# Reading a Binding Site: Antibody Substitutions Against an HMA Domain

Y46 is the landmark of this site: a tyrosine on the target, an HMA domain-containing protein from Bacteroidota. Around it lie basic residues (R39, K43, R51, K70 and K99), an apolar patch (I79 and L83) beside the acidic E82, and a run of loop from V47 to I50. HMA domains are best known for binding metal ions.

Target sequence: MKVLGMILSMLMITGLSYAQSTQEAEIKTSAECGSCKERLEGKLNYVGGIRFAELDVESKMLTVKFSPKKISLEEIRTIISELGYDADDVKANPEAVEKLPSCCKPGGMEK

The binder is an antibody Fv, a heavy and a light variable domain. Residues are numbered sequentially along each chain.

Starting design: VH: QVQLQQPGSELVRPGASVKLSCKASGYPVYEYATHWVKQRPGQGLEWIGNIDPLLRTLNYNEKFKRKATLTVDTSSNTAYMELSSLTSEDSAVYFCTVKQLEYWGQGTSVTVSS VL: DVVMTQTPLSLPVSLGDQASISCRSSQSLVDDDGNNFVHWYLQKPGQSPKLLIYKISNRASGVPDRFSGSGSGTDFTLKISRVEAEDLGVYFCSQANKLPATFGGGTKLEIK

Predicted starting complex, target first:
């Protein structure tokens, strides 16, 4: 009955894939201040496919809930980079960093 | 606070084009997608399209794909919509709106008259 | 395209009455998309839409607490607990979860 066992295993994998319409992830950012929180949350909470985004300024961790069929985690990291912040291994876009408020630039205040 | 300024009215001739402006204040125009909406007298609201310079996205309602052209000028903090080959069907109030339709300009009334 | 069906088309009330306005979407919005861009507005003649409720249930700044919004899936409701004379006008809903964004046809709130 090896064929039946293989079918059940494939059904379990397929069933798990179908169970998730949204995913939650944490992204480490370079964001250091309340202005960074407002900019990141203000953009990300109005991107299609993102249900919510919340930055913890102390840890610099951004929590995001999103629909992977509409937007990927890599695309979310890219948006953060285009706003001028590091997002996990994705480095901030240098042109975007130049446009940051002074408290948000590298070496700004950590709060 | 977010504010959007639009000129009050435009009078244009059939066949011409018009470029409508939407000047953002209280935020950089590239931080939100700018949407455009048409409202004809006594009729409902129709979404024309949106542009997001940060994400480099540009979406049109198929109905308006050949009518409207959306752009953004970040140096003047202004979004634009150009309407081409104007007919009487284009006479309407045109709104710009941001934050996924939360904040609205006051609208520009376009009148196409021969 | 998502069709937003708004009822009633006309809602005559007396001052102090409770009012309820419904929008129904042709496709599920909240459960499937990861977004909740469903909003309610009041539009007075010659004016732009004024935001009342954003993201289904959040009151916009300066909006009295007599306005509340609720809903999920395909069914969304705006309630006014005690209608005042300033509430006169046309109410409509919108969705921006799925492009093209679409709007309800409107409900005219009329004081008897």
């Amino acid at each position: 009955m090896k064929v039946l066992g293989m079918i059940l295993s494939m059904l379990m994998i397929t069933g798990l894939s179908y169970a998730q319409s949204t995913q939650e992830a944490e992204i480490k950012t370079s964001a250091e201040c309340g202005s960074c929180k407002e900019r990141l949350e203000g953009k990300l909470n109005y991107v299609g496919g993102i249900r919510f985004a919340e930055l913890d300024v102390e840890s610099k961790m951004l929590t995001v809930k999103f629909s992977p069929k509409k937007i990927s985690l890599e695309e979310i990291r890219t948006i953060i980079s285009e706003l001028g912040y590091d997002a996990d291994d994705v480095k901030a876009n240098p042109e975007a960093v130049e446009k940051l408020p002074s408290c948000c630039k590298p070496g700004g205040m950590e709060k | 606070q977010v504010q959007l300024q639009q000129p009050g009215s435009e009078l244009v001739r059939p066949g011409a084009s018009v470029k409508l402006s939407c000047k953002a204040s209280g935020y950089p125009v590239y931080e939100y997608a700018t949407h455009w909406v048409k409202q004809r007298p006594g009729q409902g609201l129709e979404w024309i399209g949106n542009i997001d310079p940060l994400l480099r996205t540009l979406n049109y309602n198929e109905k308006f794909k050949r009518k409207a052209t959306l752009t953004v000028d970040t140096s003047s903090n202004t979004a634009y919509m150009e309407l081409s080959s104007l007919t009487s069907e284009d006479s309407a109030v045109y709104f710009c709106t941001v934050k996924q339709l939360e904040y609205w300009g006051q609208g520009t009334s376009v009148t196409v008259s021969s | 395209d998502v069709v937003m069906t708004q009822t009633p088309l006309s809602l005559p009330v007396s001052l102090g009455d409770q009012a309820s306005i419904s929008c129904r979407s042709s496709q599920s919005l909240v459960d499937d998309d990861g977004n909740n861009f469903v909003h309610w507005y009041l539009q007075k003649p010659g004016q732009s839409p004024k935001l009342l409720i954003y993201k289904i249930s959040n009151r916009a700044s300066g909006v009295p607490d007599r306005f509340s919004g609720s809903g999920s899936g395909t069914d969304f409701t705006l309630k006014i607990s005690r209608v005042e004379a300033e509430d006169l006008g046309v109410y409509f809903c919108s969705q921006a979860n799925k492009l093209p964004a679409t709007f309800g046809g409107g409900t005219k709130l009329e004081i008897k």

In the starting model, heavy K99, Q100 and E102 meet Y46 alongside light F37 and K55. Heavy E31 and D52 form salt bridges with R39 and K43, and heavy L54 and L55 cover the apolar patch.

All structures here are computed models, and whether a substitution helps or hurts binding is likewise a computed prediction that no experiment has confirmed. Each trial alters the working design, which is replaced only when a variant is predicted to bind better.

## Trial 1: light chain, G to V at position 34

Light G34 sits in CDR-L1. It has no side chain, and its backbone hydrogen-bonds with the backbone of target R51.

I would like to ask, if you don't mind, whether G to V at position 34 is bad news for the binding of the binder.

Prediction: No, it's good news; binding is expected to improve, and V34 joins the working design. The valine keeps a backbone hydrogen bond to R51 and adds side-chain packing against target K70. The likely reason is the extra apolar surface, which glycine cannot offer.

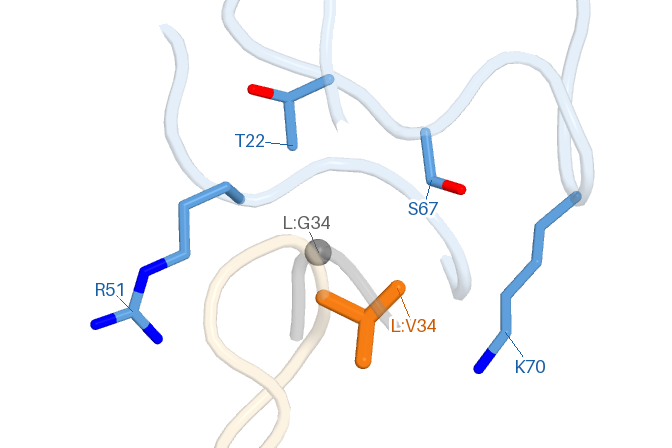
Close-up of light-chain G to V at position 34, with the old side chain gray, the new one orange and target residues T22, R51, S67 and K70 blue. In every panel, a dashed line is a polar contact in that particular model; some don't hold up in repeat predictions, and the text doesn't count them.

## Trial 2: heavy chain, L to I at position 54

Heavy L54, in CDR-H2, rests against target E82 and L83.

Is L to I at position 54 likely to make the binder stickier toward the target?

Prediction: Yes, likely stickier, and I54 is carried forward. The isoleucine touches K43, I79 and E82. Nearby, heavy Y32 gains a contact with K43 while heavy L55 loses one. The two side chains are equally apolar and equal in size, so the difference in shape is the probable cause.

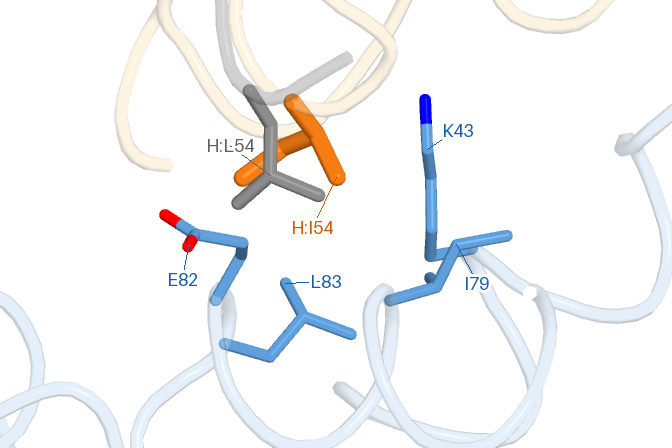
Close-up of heavy-chain L to I at position 54, with target residues K43, I79, E82 and L83.

## Trial 3: light chain, D to S at position 32 and F to D at position 37

Both residues belong to CDR-L1. D32 has no steady contact with the target, while F37 lies against Y46.

Is binding impaired by this pair of substitutions?

Prediction: Yes, badly impaired, so the working design stays as it was. S32 only grazes T22 and R51, and D37 has little more than a glancing touch on Y46. Heavy Y32, heavy E102 and light N35 each lose a packing contact too. Swapping an aromatic ring for a small charged group beside a tyrosine is a plausible cause, though the pair does not separate the two effects.

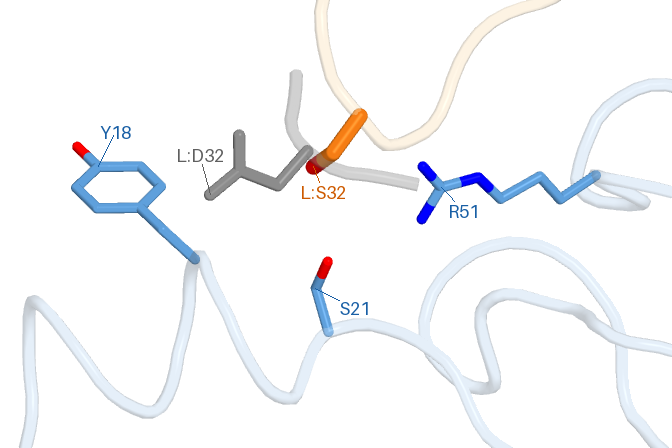
Close-up of light-chain D to S at position 32, with target residues Y18, S21 and R51.

## Trial 4: heavy chain, K to L at position 99, and light chain, D to S at position 33

Heavy K99, in CDR-H3, packs against Y46. Light D33, in CDR-L1, makes no steady contact.

Does this pair of substitutions leave binding unchanged?

Prediction: No, binding goes down, and neither substitution is kept. L99 still packs against Y46, and S33 even gains a contact with T22. Light K55, however, loses its hydrogen bond to the backbone of N45. These contacts do not show which substitution does the harm.

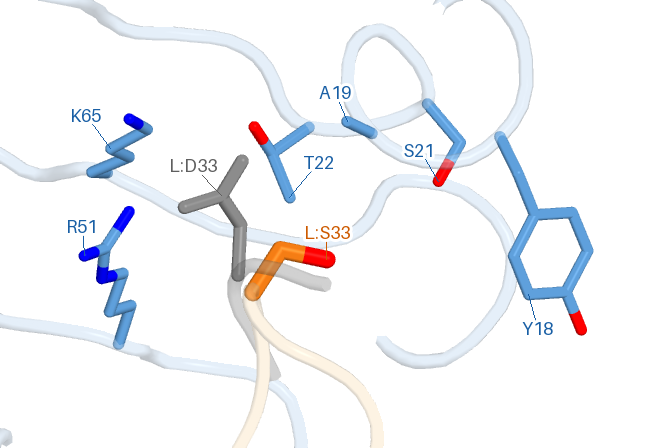
Close-up of light-chain D to S at position 33, with target residues Y18, A19, S21, T22, R51 and K65.

## Trial 5: light chain, V to G at position 34

This trial reverses the first one, now with I54 in place. In the working design, light V34 packs against S67.

Does V to G at position 34 strengthen how the binder holds onto the target?

Prediction: No, binding gets weaker, so V34 stays. G34 merely brushes R51. On the heavy chain, Y32 loses its contact with K43, and I54 loses its contact with I79. The loss of valine's apolar side chain probably matters, in agreement with the first trial.

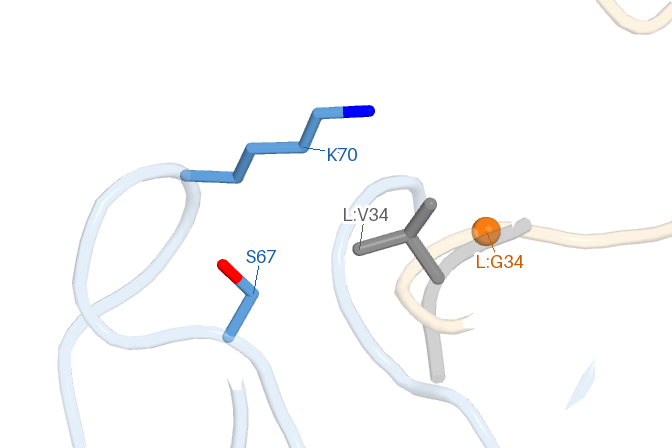
Close-up of light-chain V to G at position 34, with target residues S67 and K70.

## Trial 6: heavy chain, E to N at position 102, and light chain, D to S at position 33

Heavy E102, in CDR-H3, both hydrogen-bonds to Y46 and packs against it. Light D33 again starts without a steady contact.

Could you please describe how this double variant fares against the target compared with the working design?

Prediction: It fares far worse, and the working design is unchanged. N102 makes no steady contact with the target, while S33 lightly touches S21, T22, R51 and S67. Asparagine is shorter than glutamate and carries no charge, which may explain the lost hold on Y46. S33 could still share the blame.

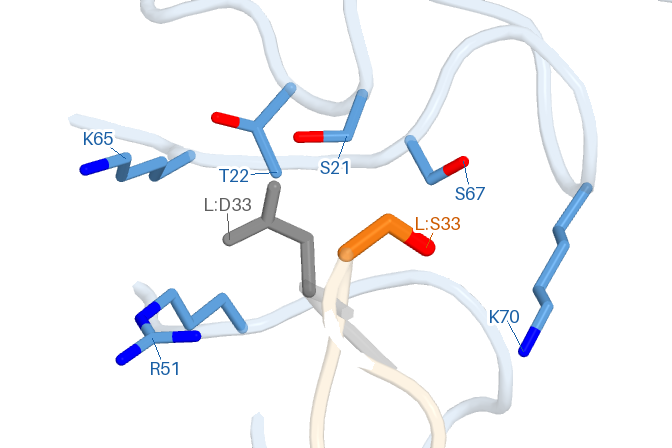
Close-up of light-chain D to S at position 33, with target residues S21, T22, R51, K65, S67 and K70.

## Trial 7: heavy chain, K to N at position 99

Heavy K99 packs against Y46, and here it is changed alone.

I would like to ask, if you don't mind, whether K to N at position 99 is bad news for the binding of the binder.

Prediction: Yes, it's bad news; binding is expected to weaken, and K99 remains. Yet N99 also packs against Y46, so the listed contacts do not explain the drop.

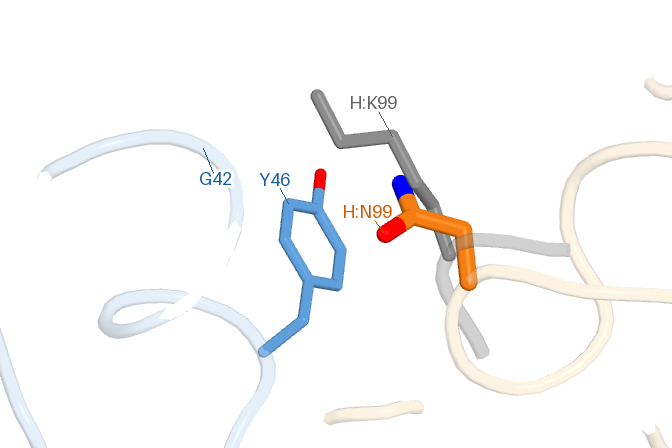
Close-up of heavy-chain K to N at position 99, with target residues G42 and Y46.

## Trial 8: light chain, K to W at position 55

Light K55, in CDR-L2, packs against Y46, and its side chain hydrogen-bonds to the backbone of N45.

Is K to W at position 55 likely to make the binder stickier toward the target?

Prediction: No, binding is likely unchanged, and K55 is retained. W55 keeps the packing on Y46 but not the hydrogen bond to N45. Light N35 loses contacts with G48 and G49, while light D31 gains a salt bridge with K70, D32 a backbone hydrogen bond to R51, and D33 packing on S21. These gains and losses may roughly cancel.

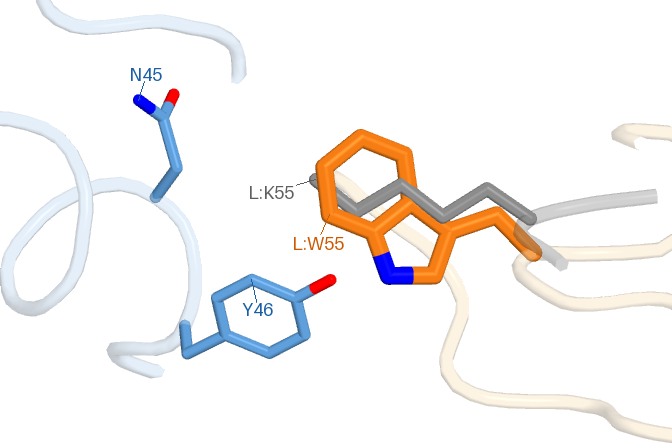
Close-up of light-chain K to W at position 55, with target residues N45 and Y46.

## Trial 9: heavy chain, Y to K at position 32 and K to N at position 99

Heavy Y32, in CDR-H1, packs against G42 and K43. Heavy K99 packs against Y46, and its change to N returns here with a partner.

Is binding impaired by this pair of substitutions?

Prediction: Not at all; it's enhanced, and both substitutions enter the working design. N99 still packs against Y46, but K32 only skims G42 and K43. Since N99 alone is predicted to weaken binding, the gain depends on K32 being present. The contacts do not explain why: a lysine near the target's own K43 would, on charge alone, be expected to repel it.

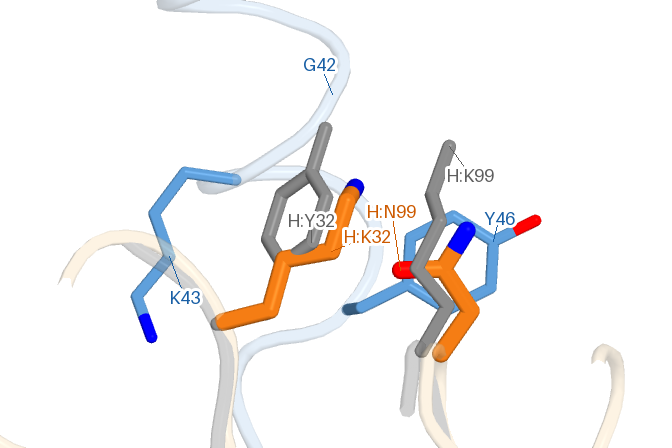
Close-up of heavy-chain Y to K at position 32 and K to N at position 99, with target residues G42, K43 and Y46.

## Trial 10: heavy chain, Y to H at position 30, and light chain, F to L at position 37

Heavy Y30, in CDR-H1, packs against the target's K99. Light F37 packs against Y46.

Does this pair of substitutions leave binding unchanged?

Prediction: No, binding goes down by a large margin, and both original residues stay. Neither H30 nor L37 has a steady contact with the target. Leucine is apolar but not aromatic, which may be why it fails to replace phenylalanine beside Y46. The share due to H30 cannot be separated.

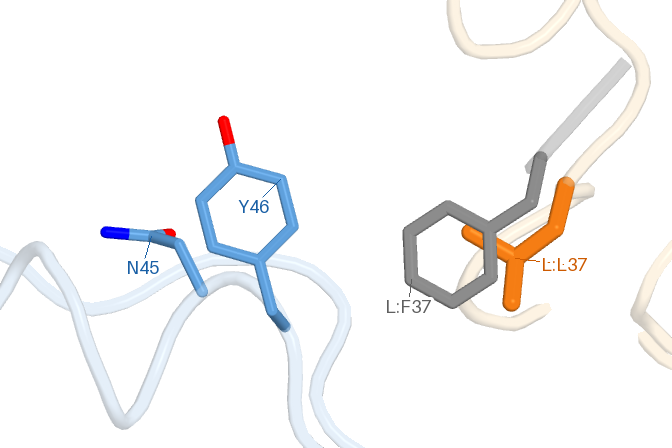
Close-up of light-chain F to L at position 37, with target residues N45 and Y46.

## Trial 11: light chain, D to H at position 33 and V to Q at position 34

Light D33 lightly touches S21, T22 and R51. Light V34 packs against G49, R51 and S67, and its backbone hydrogen-bonds to R51.

Does this pair of substitutions strengthen how the binder holds onto the target?

Prediction: No, binding gets weaker, and the working design stands. H33 packs on S21 and T22 and hydrogen-bonds to the backbone of S21. Q34 packs on G49 and hydrogen-bonds to its backbone, but gives up the contacts with R51 and S67. Replacing an apolar side chain with a polar one may cost more than the new hydrogen bonds return, though the two changes are not isolated.

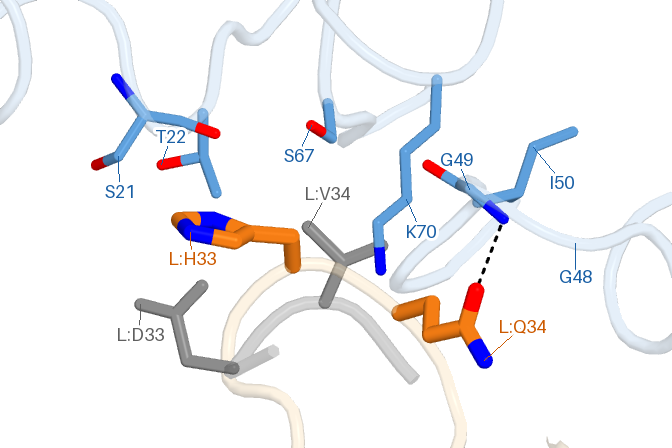
Close-up of light-chain D to H at position 33 and V to Q at position 34, with target residues S21, T22, G48, G49, I50, S67 and K70.

## Trial 12: light chain, F to V at position 37

Light F37, packed against Y46, is now changed alone.

Could you please describe how the F to V variant at position 37 fares against the target compared with the working design?

Prediction: It fares far worse, so F37 stays. V37 has no steady contact with the target. Heavy I54 loses I79, and light N35 loses contacts with G48 and I50. Valine is smaller and lacks a ring, a likely reason that it cannot stand in for phenylalanine against Y46.

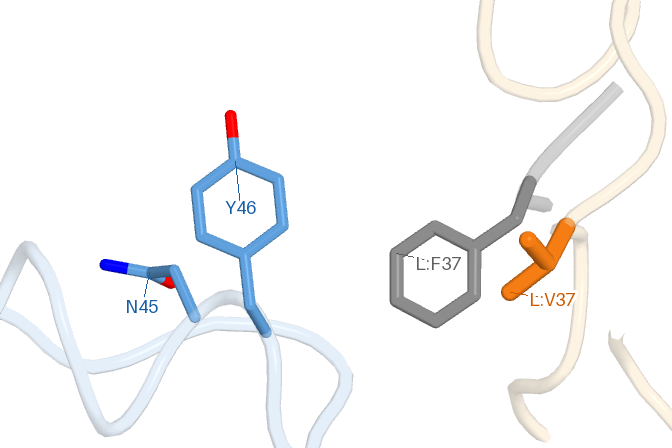
Close-up of light-chain F to V at position 37, with target residues N45 and Y46.

## Trial 13: heavy chain, Y to T at position 30 and D to Q at position 52

Heavy Y30 packs against the target's K99. Heavy D52, in CDR-H2, forms a salt bridge with K43.

I would like to ask, if you don't mind, whether this pair of substitutions is bad news for the binding of the binder.

Prediction: Yes, it's very bad news, and neither substitution is kept. The model does not settle on a reliable placement for this variant, so its new contacts cannot be read. Glutamine is uncharged and cannot form the salt bridge with K43, which is one plausible cause; the loss of Y30's ring is another.

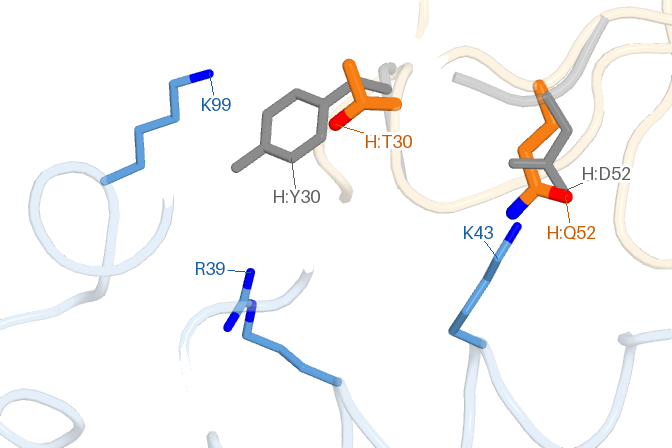
Close-up of heavy-chain Y to T at position 30 and D to Q at position 52, with the variant laid onto the earlier design's pose and target residues R39, K43 and K99 drawn.

## Trial 14: heavy chain, Y to W at position 30

Heavy Y30 packs against the target's K99, and this time it is changed alone.

Is Y to W at position 30 likely to make the binder stickier toward the target?

Prediction: No, binding is likely unchanged, and Y30 is retained. W30 also packs against K99. One aromatic side chain appears able to do the other's work here.

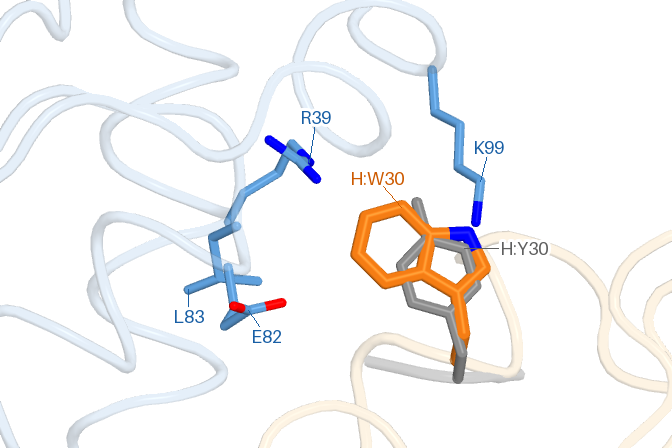
Close-up of heavy-chain Y to W at position 30, with target residues R39, E82, L83 and K99.

## Trial 15: heavy chain, L to F at position 55

Heavy L55, in CDR-H2, packs against I79, next to I54 in the apolar patch.

Is binding impaired by L to F at position 55?

Prediction: Yes, severely impaired, and L55 stays. F55 keeps I79 and adds V47, but neighboring I54 loses its contact with L83. The bulkier ring may disturb the fit around it, so an extra contact does not guarantee a better binder.

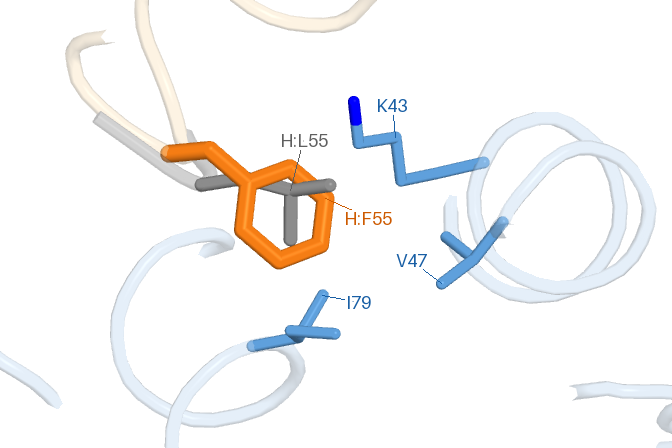
Close-up of heavy-chain L to F at position 55, with target residues K43, V47 and I79.

## Trial 16: heavy chain, E to D at position 31, and light chain, V to M at position 34

Heavy E31, in CDR-H1, forms a salt bridge with R39, makes a backbone hydrogen bond to K43 and packs on L83. Light V34 packs against G49, R51 and S67, with a backbone hydrogen bond to R51.

Does this pair of substitutions leave binding unchanged?

Prediction: Yes, roughly unchanged, and the working design is kept. D31 preserves all of E31's contacts, as its matching negative charge would suggest. M34 packs on G49 and K70 instead. Light N35 gains hydrogen bonds to the backbones of N45 and R51 but loses contacts with G48 and G49, and heavy Y30 loses K99.

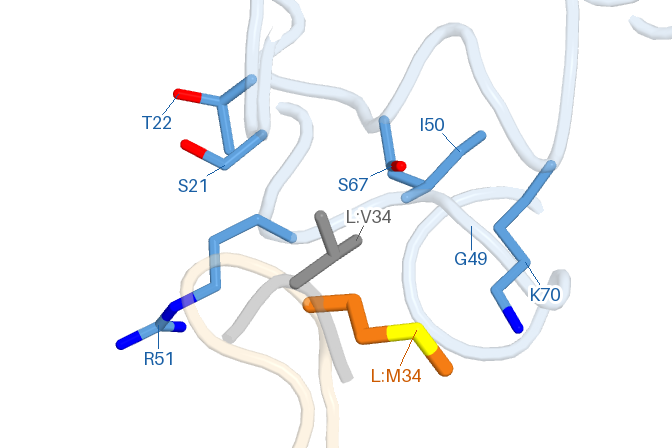
Close-up of light-chain V to M at position 34, with target residues S21, T22, G49, I50, R51, S67 and K70.

## The design that emerges

The best design is the one reached in trial 9. It carries V34 on the light chain and K32, I54 and N99 on the heavy chain, and it is predicted to bind far better than the start.

Final design: VH: QVQLQQPGSELVRPGASVKLSCKASGYPVYEKATHWVKQRPGQGLEWIGNIDPILRTLNYNEKFKRKATLTVDTSSNTAYMELSSLTSEDSAVYFCTVNQLEYWGQGTSVTVSS VL: DVVMTQTPLSLPVSLGDQASISCRSSQSLVDDDVNNFVHWYLQKPGQSPKLLIYKISNRASGVPDRFSGSGSGTDFTLKISRVEAEDLGVYFCSQANKLPATFGGGTKLEIK

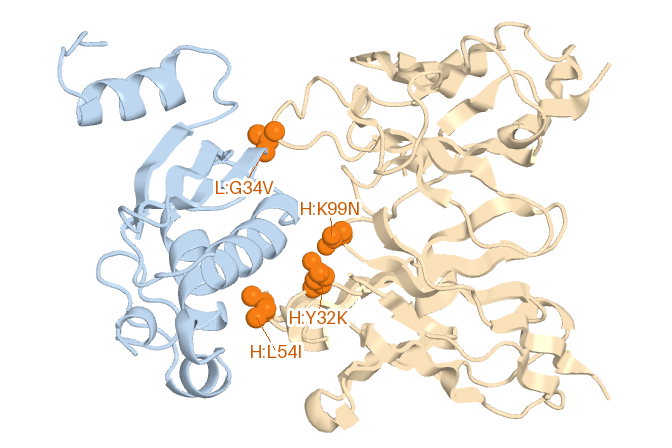
The whole final complex, with the target pale blue, the binder pale orange and the side chains that differ from the start shown as orange spheres.

## What this target wants from a binder

Around Y46, the predictions favor phenylalanine at light position 37: V alone is far worse, and D and L are far worse in pairs. Heavy E102 also looks worth keeping, though its one replacement, N, is tested only alongside a light-chain change. Light position 55 accepts K or W. At heavy position 99, N is favored only together with K32.

Facing the basic residues, the predictions favor acids on the heavy chain. At position 31, D appears to serve as well as E, while D52 is best kept opposite K43, with the caution that its loss is tested only in a pair. Position 30 suits Y or W; H and T appear only in failing pairs.

On the apolar patch, I is favored over L at heavy position 54, and L over the bulkier F at 55. At light position 34, V beats G in both direct comparisons. M looks tolerable and polar Q less promising, but each is tested only with a partner. Light D33 is safest left alone, since S and H occur only in weakened pairs, where their own effect stays unresolved.

The broad advice is to keep an aromatic ring from the light chain on Y46, acids opposite R39 and K43, and well-fitted apolar side chains over I79 and L83. What to avoid is trading these for small, polar or oversized replacements merely because a new contact appears.